# Side-chain replacements in a nanobody against a winged helix-turn-helix regulator

The binder covers a largely helical surface on a winged helix-turn-helix transcriptional regulator from Bacillota. The surface combines the N-terminal helix, a helix near the C-terminus and neighboring residues, and mixes charged, polar and nonpolar side chains. All structures and binding outcomes here are computed predictions, not experimental measurements.

Target sequence: MQEKFYKQAMLFKAMADANRLLILEYLMDGERCACKILEQLPISQPTLSHHMKILCDCDLVSARKDGKWMHYSINNATFIQLNELLEGYLQKRDTKDDCAI

Starting nanobody: EVQLQASGGGFVQPGGSLRLSCAASGYIDDDSIIGWFRQAPGKEREFVSAISLSRRGSTYYADSVKGRFTISRDNSKNTVYLQMNSLRAEDTATYYCAPLQLLISSNNPDGYDYWGQGTQVTVSS

Structure prediction before any mutation:
């Protein structure tokens, strides 16, 4: 039970950065190579690698190697889990306690 | 450990239908999300559909299958179904089911292969 909440917190920590949110925005159009991401962001390759490690370690982003370049894409499974988490907070659970009658 | 077994694959003509089953052998949390994935030869495994086992029962679909595939579960929550209608040649693949939580690498520190053997779906005229 506590492990679940720890993992959920790590997802939010990974998203809590403006550059990482911008990276995720660029990936909404589909898979991108690291070179294309570097063209769109005013950051160095080591800085991009740092951000991508954070996003990949929590499975927000999936990575594959194609030749000499890494390619990144949104991980649908992780974002589905995030959507379920957020939707859950909007809906109160029914309780057994009926104090009206 | 929970194991999910996909079954129900087969050969169909374009426009045909199949129903896949994903049966659990063991306990699955009632807030789990079960997903269907597929892999065609020479391609990466891709997301197809998912269903939450919570009382809300939310469903998710890849754009390529929306309107053609329907995911559901039985009342016991031990089996998840994928009803595949209007099948196309592009749907030919091995289909796998897995809990989405196991796609987070820290949930699988022993490197357990949760994909299993899958079930083959072949759509051919």
């Amino acid at each position: 039970m506590q492990e679940k909440f720890y993992k959920q917190a790590m997802l939010f920590k990974a998203m809590a950065d403006a550059n990482r949110l911008l990276i995720l925005e660029y990936l909404m159009d589909g898979e991108r190579c690291a070179c294309k991401i570097l063209e769109q962001l005013p950051i160095s390759q080591p800085t991009l690698s740092h951000h991508m490690k954070i996003l990949c370690d929590c499975d927000l982003v999936s990575a594959r190697k194609d030749g000499k370049w890494m390619h990144y894409s949104i991980n649908n499974a992780t974002f589905i889990q995030l959507n379920e988490l957020l939707e859950g907070y909007l809906q109160k659970r029914d309780t057994k306690d009926d104090c009206a009658i | 450990e929970v194991q999910l077994q996909a079954s129900g694959g087969g050969f169909v003509q374009p426009g045909g239908s199949l129903r896949l089953s994903c049966a659990a052998s063991g306990y699955i949390d009632d807030d789990s999300i079960i997903g269907w994935f597929r892999q065609a030869p020479g391609k990466e495994r891709e997301f197809v559909s998912a269903i939450s086992l919570s009382r809300r029962g939310s469903t998710y679909y890849a754009d390529s299958v929306k309107g053609r595939f329907t995911i559901s579960r039985d009342n016991s929550k031990n089996t998840v179904y994928l009803q595949m209608n209007s099948l196309r040649a592009e749907d030919t693949a091995t289909y796998y089911c897995a809990p989405l939580q196991l796609l987070i690498s820290s949930n699988n520190p022993d490197g357990y292969d949760y994909w299993g053997q899958g079930t083959q779906v072949t759509v051919s005229s």

Numbering is sequential along each chain. Replaced binder positions lie in CDR1 (29–33), CDR2 (50–58) and CDR3 (100–112), and residues belong to the binder unless assigned to the target. Each trial modifies the best design so far, called the reference. The first reference is the starting nanobody, which has no reliably predicted pose.

## Trial 1: Lys33, Asn56, Trp100, Lys105

With lysine in place of Ile33, asparagine in place of Arg56, tryptophan in place of Leu100 and lysine in place of Ser105, one would expect weaker binding than the reference. Neither design docks convincingly, so contacts cannot explain the difference.

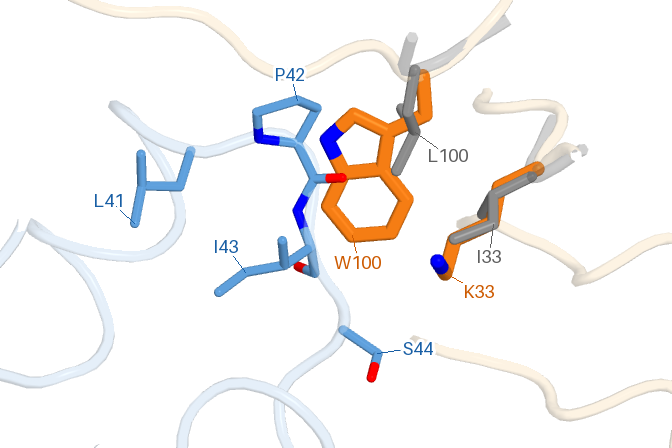
Trp100 and Lys33 near target Leu41 to Ser44, with the old binder superposed (old side chains gray, new orange, target residues blue). Here and below, any dashes link polar atoms that lie close in one sampled model; the text counts only contacts that most of the models share.

## Trial 2: Ser33, Asn55, Lys58

The variant with serine in place of Ile33, asparagine in place of Arg55 and lysine in place of Ser58 is predicted to bind much like the reference. Lys58 forms a salt bridge with target Glu87, Ser33 grazes target Ile80 and Glu84, and Asn55 finds no lasting partner. The charge pairing brings no net gain, and the reference stays.

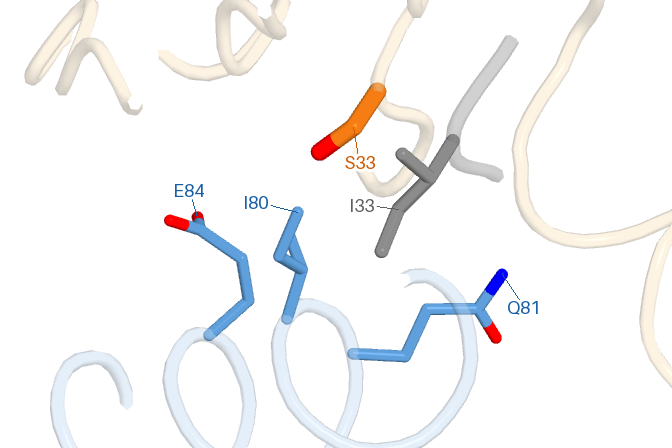
Serine in place of Ile33, with target Ile80, Gln81 and Glu84.

## Trial 3: Glu31, Phe33, Leu56, Thr100

With glutamate in place of Asp31, phenylalanine in place of Ile33, leucine in place of Arg56 and threonine in place of Leu100, predicted affinity turns out lower. The pose remains uncertain, leaving the cause open.

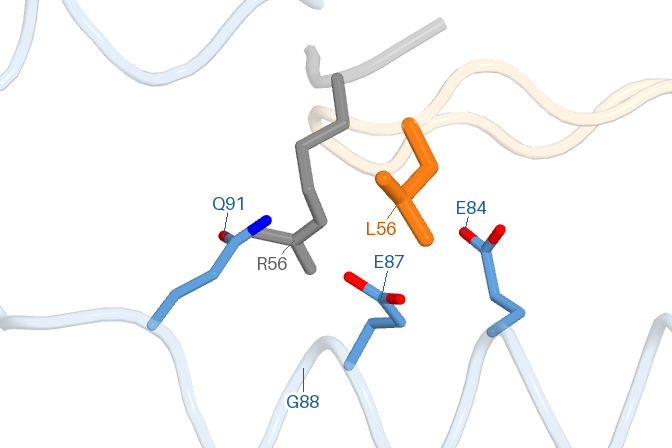
Leucine in place of Arg56, with target Glu84, Glu87 and Gln91.

## Trial 4: Val33, Leu52, Leu58

If the binder takes on valine in place of Ile33 and leucine in place of both Ser52 and Ser58, its predicted engagement is impaired. Making CDR2 more hydrophobic yields no defined interface to interpret.

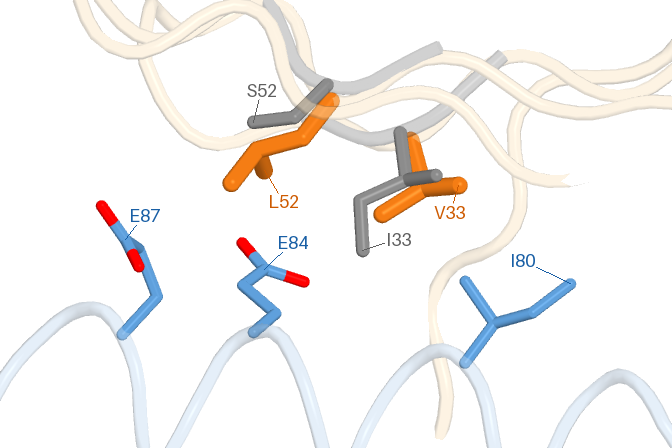
Val33 and Leu52 near target Ile80, Glu84 and Glu87, with the old binder superposed.

## Trial 5: Leu33, His54, Tyr58

Leucine in place of Ile33, histidine in place of Ser54 and tyrosine in place of Ser58 leave the modelled hold looser. Two small CDR2 side chains become rings, but no dependable contacts emerge.

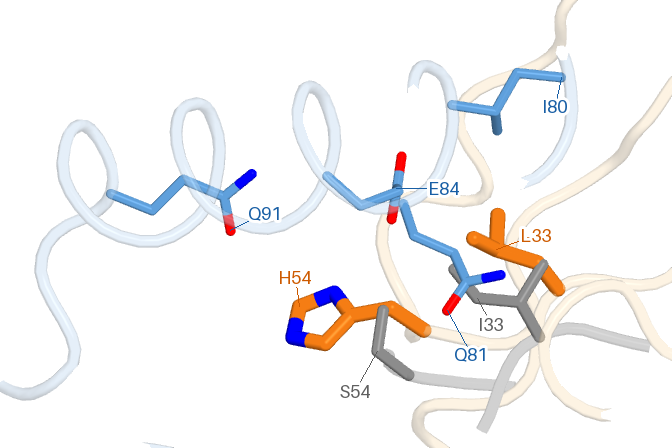
Leu33 and His54 with target Ile80, Gln81, Glu84 and Gln91.

## Trial 6: Tyr56, Glu58, Asn100

With tyrosine in place of Arg56, glutamate in place of Ser58 and asparagine in place of Leu100, one would expect weaker binding. A more negative CDR2 might suit the target's glutamates poorly, though no trustworthy pose supports this.

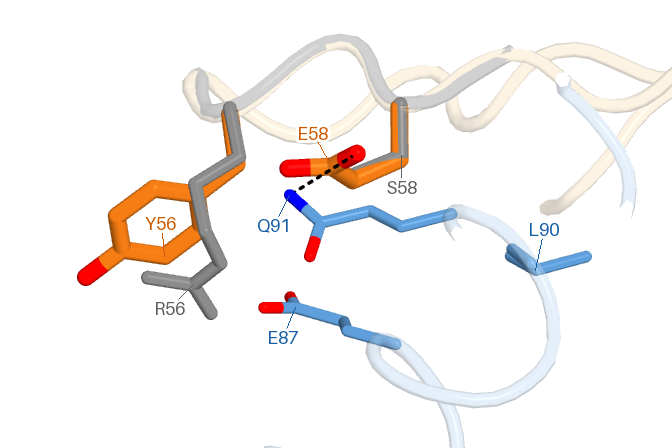
Tyr56 and Glu58 near target Glu87, Leu90 and Gln91, with the old binder superposed.

## Trial 7: Arg31, Arg33, Val56, Phe100

The variant with arginine in place of both Asp31 and Ile33, valine in place of Arg56 and phenylalanine in place of Leu100 is a weaker predicted binder. CDR1 becomes more positive, but docking stays unresolved.

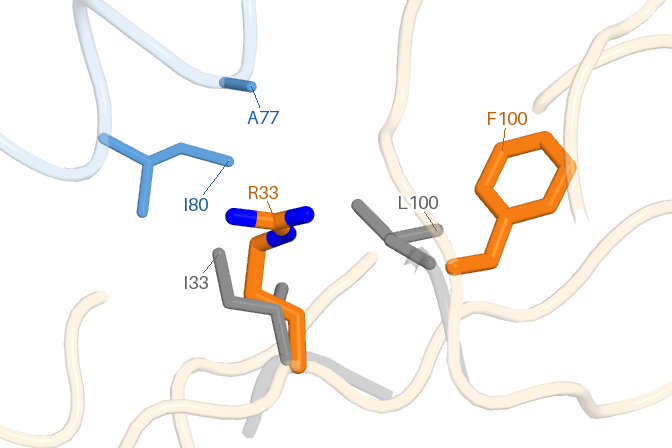
Arg33 and Phe100 near target Ala77 and Ile80, with the old binder superposed.

## Trial 8: Ser31, Asp58, Thr105, Ile107

With serine in place of Asp31, aspartate in place of Ser58, threonine in place of Ser105 and isoleucine in place of Asn107, predicted affinity is essentially unchanged. An acid at 58 thus need not worsen a design that already lacks a settled pose. The starting nanobody remains the reference.

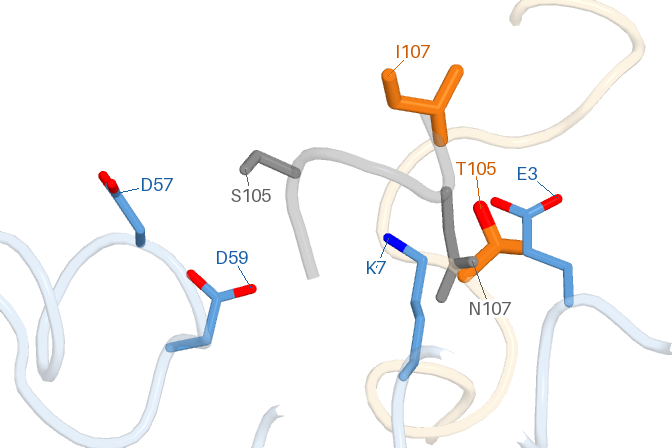
Ile107 and Thr105 with target Glu3, Lys7, Asp57 and Asp59.

## Trial 9: Arg58, Asp101, Trp102

If the binder takes on arginine in place of Ser58, aspartate in place of Gln101 and tryptophan in place of Leu102, its predicted engagement is greatly enhanced. A defined pose appears, with Trp102 packed against target Lys4, Gln8, Leu11, Gln81, Leu82 and Leu85. Its broad ring plausibly anchors CDR3 between the two helices. Arg58 lies against target Glu87 and forms a salt bridge with it, while Asp101 only brushes target Gln81. Their separate contributions are unknown, and all three enter the reference.

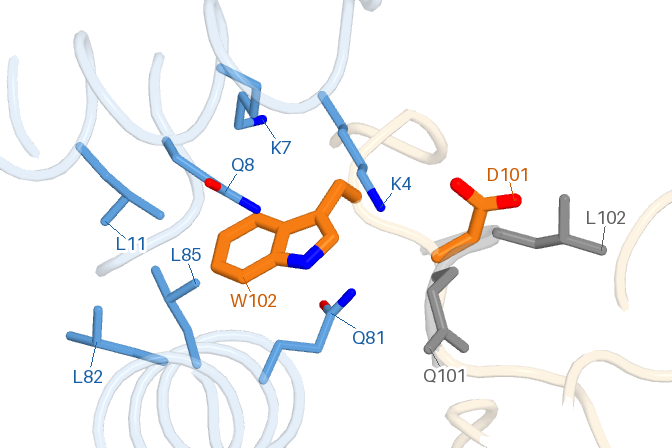
Trp102 and Asp101 near target Lys4, Gln8, Leu11, Gln81 and Leu85, with the old binder superposed.

## Trial 10: Phe52, Tyr100, Gln106

Phenylalanine in place of Ser52, tyrosine in place of Leu100 and glutamine in place of Ser106 leave the modelled hold far looser. In the reference, Ser52 and Ser106 hydrogen-bond to target Glu84 and Asp59, respectively, and Leu100 rests on target Ala77, Ile80 and Gln81. The variant has no reliable pose, perhaps because a larger side chain crowds the interface.

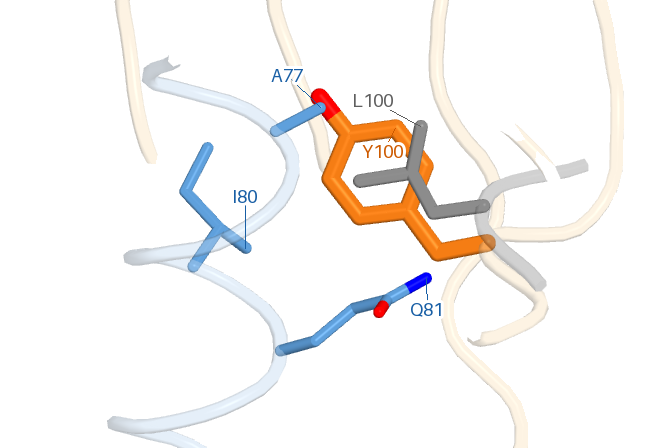
Tyrosine in place of Leu100, with target Ala77, Ile80 and Gln81.

## Trial 11: Gly50, Phe56, Glu101, Asn104

With glycine in place of Ala50, phenylalanine in place of Arg56, glutamate in place of Asp101 and asparagine in place of Ile104, one would expect much weaker binding. The pose dissolves, although Ala50, Arg56 and Asp101 only skim target Ile80, Gln91 and Gln81, respectively, and Ile104 has no stable contact. Such light contacts do not explain the loss.

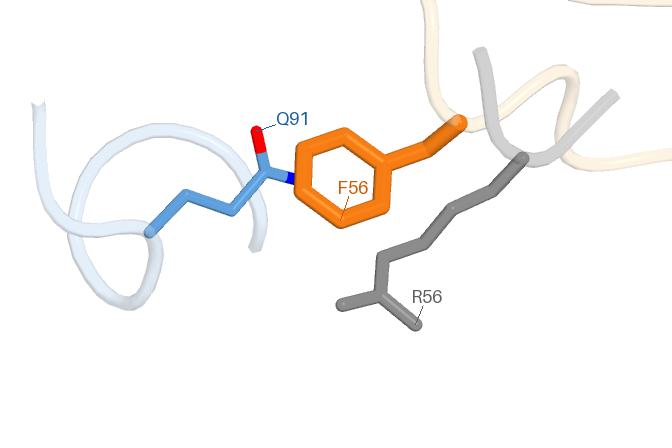
Phenylalanine in place of Arg56, with target Gln91.

## Trial 12: Asn54, Pro106, Glu112

The variant with asparagine in place of Ser54, proline in place of Ser106 and glutamate in place of Tyr112 is a stronger predicted binder. Ser54 scarcely reaches target Glu84, whereas the longer Asn54 hydrogen-bonds to it. Pro106 trades a hydrogen bond to target Asp59 for packing on target Ala77, and may stiffen CDR3. Position 112 has no steady contact either way, and Arg58 stops packing on target Glu87. All three replacements are carried forward.

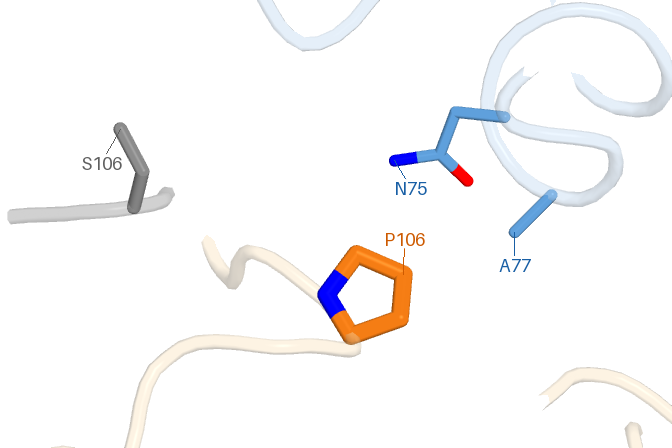
Proline in place of Ser106, near target Asn75 and Ala77, with the old binder superposed.

## Trial 13: Ser29, Pro52, Met53, Tyr100

With serine in place of Asp29, proline in place of Ser52, methionine in place of Leu53 and tyrosine in place of Leu100, predicted affinity turns out higher. Pro52 packs on target Glu84 instead of hydrogen-bonding to it. Tyr100 gives up target Ile80 but keeps target Ala77 and Gln81, adding a hydrogen bond to the alanine's backbone. Tyrosine can therefore fit here, which suggests that the loss in trial 10 involves its companion replacements. Positions 29 and 53 make no persistent contact.

Elsewhere, Asp31 gains a salt bridge with target Lys4, Arg56 a hydrogen bond to the backbone of target Glu84, and Asp101 a backbone hydrogen bond to target Gln81. Ile33 and Pro106 lose packing on target Glu84 and Ala77, respectively, and Trp102 loses a backbone hydrogen bond to target Lys7. This variant becomes the reference.

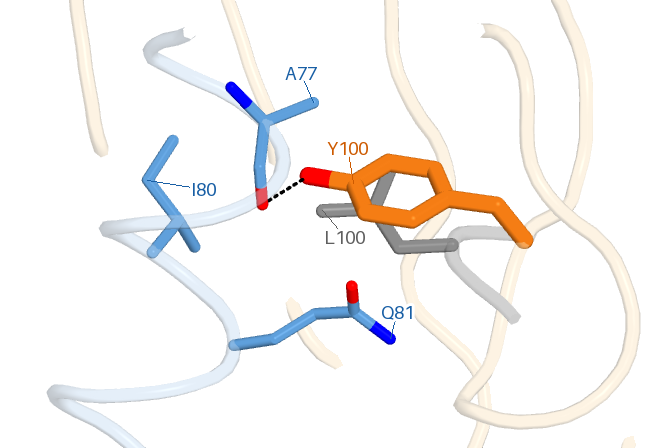
Tyrosine in place of Leu100, with target Ala77, Ile80 and Gln81.

## Trial 14: Asn52, His56, Gln101, Ser103

If the binder takes on asparagine in place of Pro52, histidine in place of Arg56, glutamine in place of Asp101 and serine in place of Leu103, its predicted engagement is severely impaired. Arg56 spans target Glu84, Glu87 and Gln91, whereas the shorter, mostly neutral histidine keeps only the last. Gln101 loses the backbone hydrogen bond to target Gln81, and Ser103 cannot match leucine's packing on target Glu3 and Lys4. New polar bonds from Asn52 and Arg58 to target Glu84 apparently do not compensate.

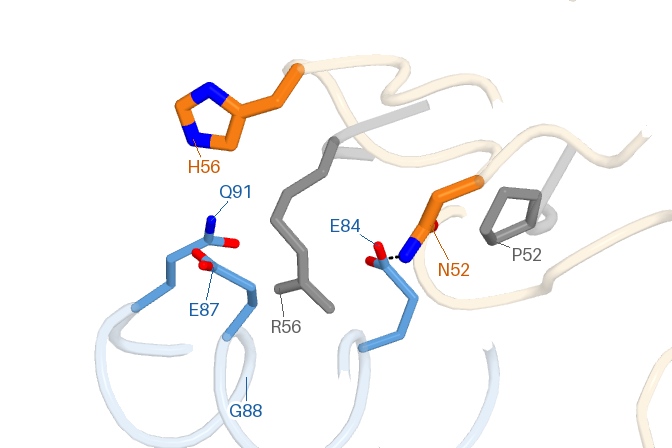
His56 and Asn52 with target Glu84, Glu87 and Gln91.

## Trial 15: Trp31, His52, His102

Tryptophan in place of Asp31 and histidine in place of both Pro52 and Trp102 leave the modelled hold far looser. No credible pose remains. The variant removes the acid paired with target Lys4, enlarges position 52, and offers target Leu11 and Leu85 a smaller, more polar ring. Any of these could contribute.

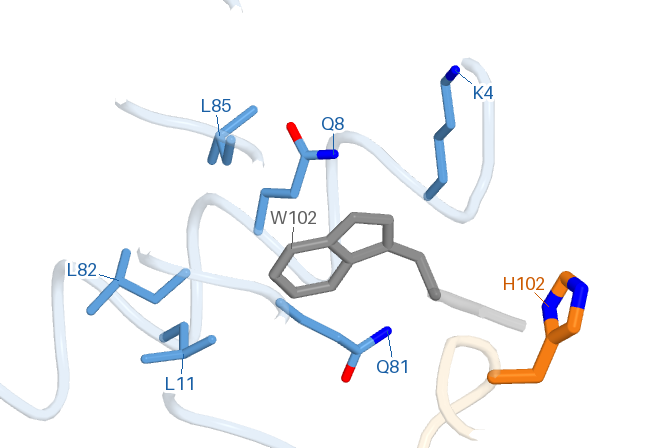
Histidine in place of Trp102, laid onto the reference pose near target Lys4, Leu11, Gln81 and Leu85.

## Trial 16: Gly52, Leu106, Ser107

With glycine in place of Pro52, leucine in place of Pro106 and serine in place of Asn107, one would expect much weaker binding. Gly52 loses the packing on target Glu84, and Leu106, like proline, only grazes target Ala77. Ser107 hydrogen-bonds to target Asp59, whereas asparagine packs there and bonds to target Asn75. Arg56 also loses its bonds to target Glu84, possibly because glycine makes CDR2 more flexible.

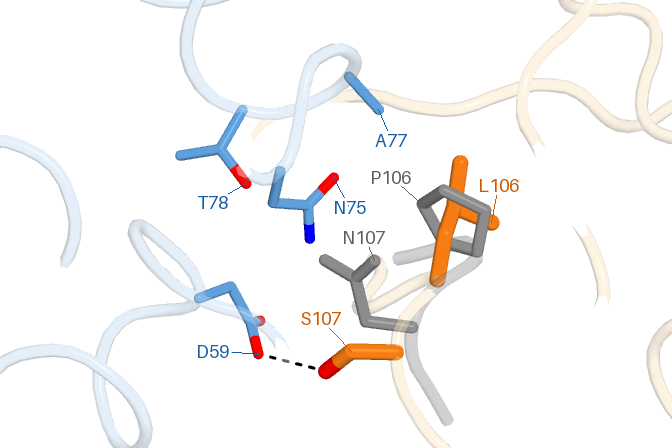
Ser107 and Leu106 with target Asp59, Asn75 and Ala77.

## Trial 17: Leu100, Phe102, Tyr103, Asp111

The variant with leucine in place of Tyr100, phenylalanine in place of Trp102, tyrosine in place of Leu103 and aspartate in place of Gly111 is a far weaker predicted binder. Phe102 keeps target Leu11 and Gln81 and gains target Lys7, but loses target Lys4, Gln8 and Leu85, suggesting that a single ring covers too little. Leu100 regains target Ile80 but cannot hydrogen-bond through its side chain. Tyr103 packs on target Lys4 alone, and position 111 still has no steady partner. Arg56 loses its bonds to target Glu84 and Gln91.

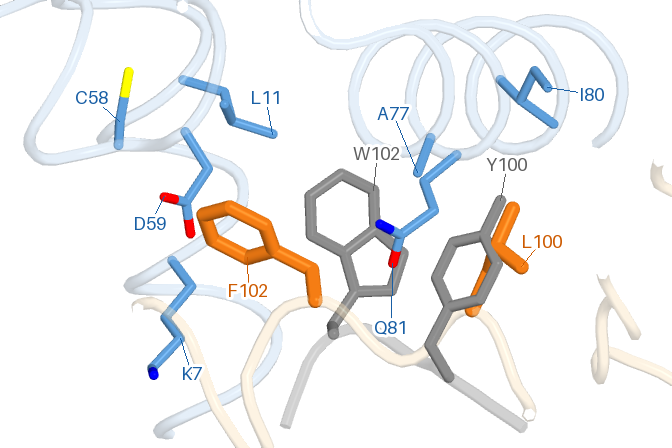
Phe102 and Leu100 with target Lys7, Leu11, Ala77, Ile80 and Gln81.

## Trial 18: Thr33, Ile52, Asp100, Phe103

With threonine in place of Ile33, isoleucine in place of Pro52, aspartate in place of Tyr100 and phenylalanine in place of Leu103, predicted affinity turns out far lower. All four original residues pack against the target, including Ile33 on target Gln81, and the pose becomes indeterminate. Charge in a packing position or bulk at 52 could be responsible.

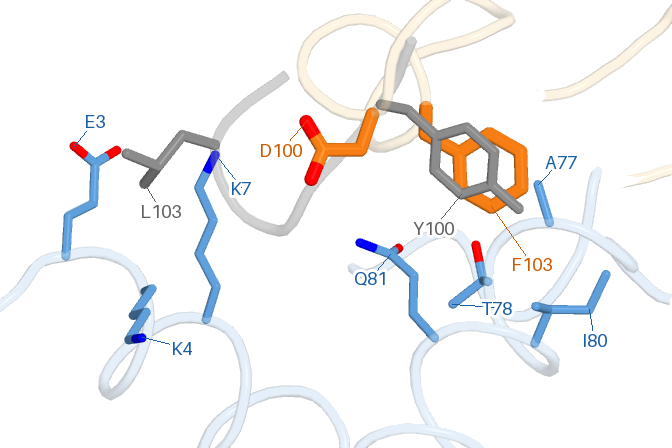
Phe103 and Asp100, laid onto the reference pose near target Glu3, Lys4, Ala77 and Gln81.

## The final design

The best design is that of trial 13, which also carries the replacements of trials 9 and 12. It is predicted to bind far better than the starting nanobody, with moderate confidence in its interface.

Final nanobody: EVQLQASGGGFVQPGGSLRLSCAASGYISDDSIIGWFRQAPGKEREFVSAIPMNRRGRTYYADSVKGRFTISRDNSKNTVYLQMNSLRAEDTATYYCAPYDWLISPNNPDGEDYWGQGTQVTVSS

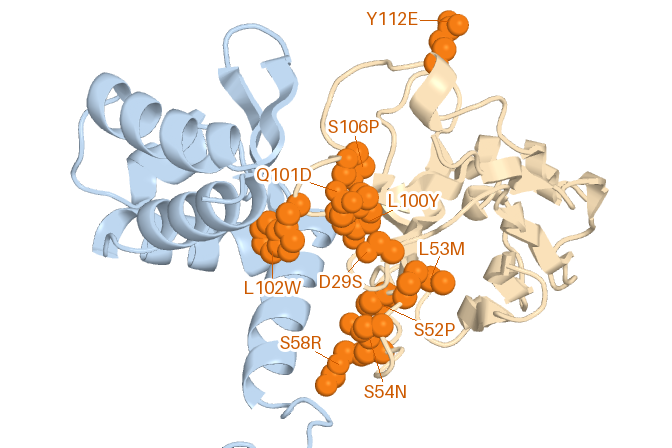
The final complex, with the target pale blue, the binder pale orange and side chains that differ from the start as orange spheres.

## What the target wants from a binder

Because replacements come in groups, preferences at single positions are inferences. The predictions favor a large aromatic residue, tryptophan, at 102, spanning the two target helices around Leu11 and Leu85. Beside it, they favor Tyr100 on target Ala77 and Gln81, Asp101 at target Gln81, and Leu103 on target Glu3 and Lys4. Asp31 supplies the opposite charge to target Lys4.

Facing target Glu84 and Glu87, the predictions favor long cationic side chains at 56 and 58, a hydrogen-bond donor at 54 and a compact proline at 52. The polar Ser105 and Asn107 meet target Asp59, with Asn107 also reaching target Asn75. Framework Phe47 and Tyr60, never varied, cover target Ile80.

The predictions argue against smaller rings at 102, replacement of Arg56, and glycine or bulky residues at 52. Every variant with leucine, isoleucine, histidine or phenylalanine at 52 lacks a reliable pose.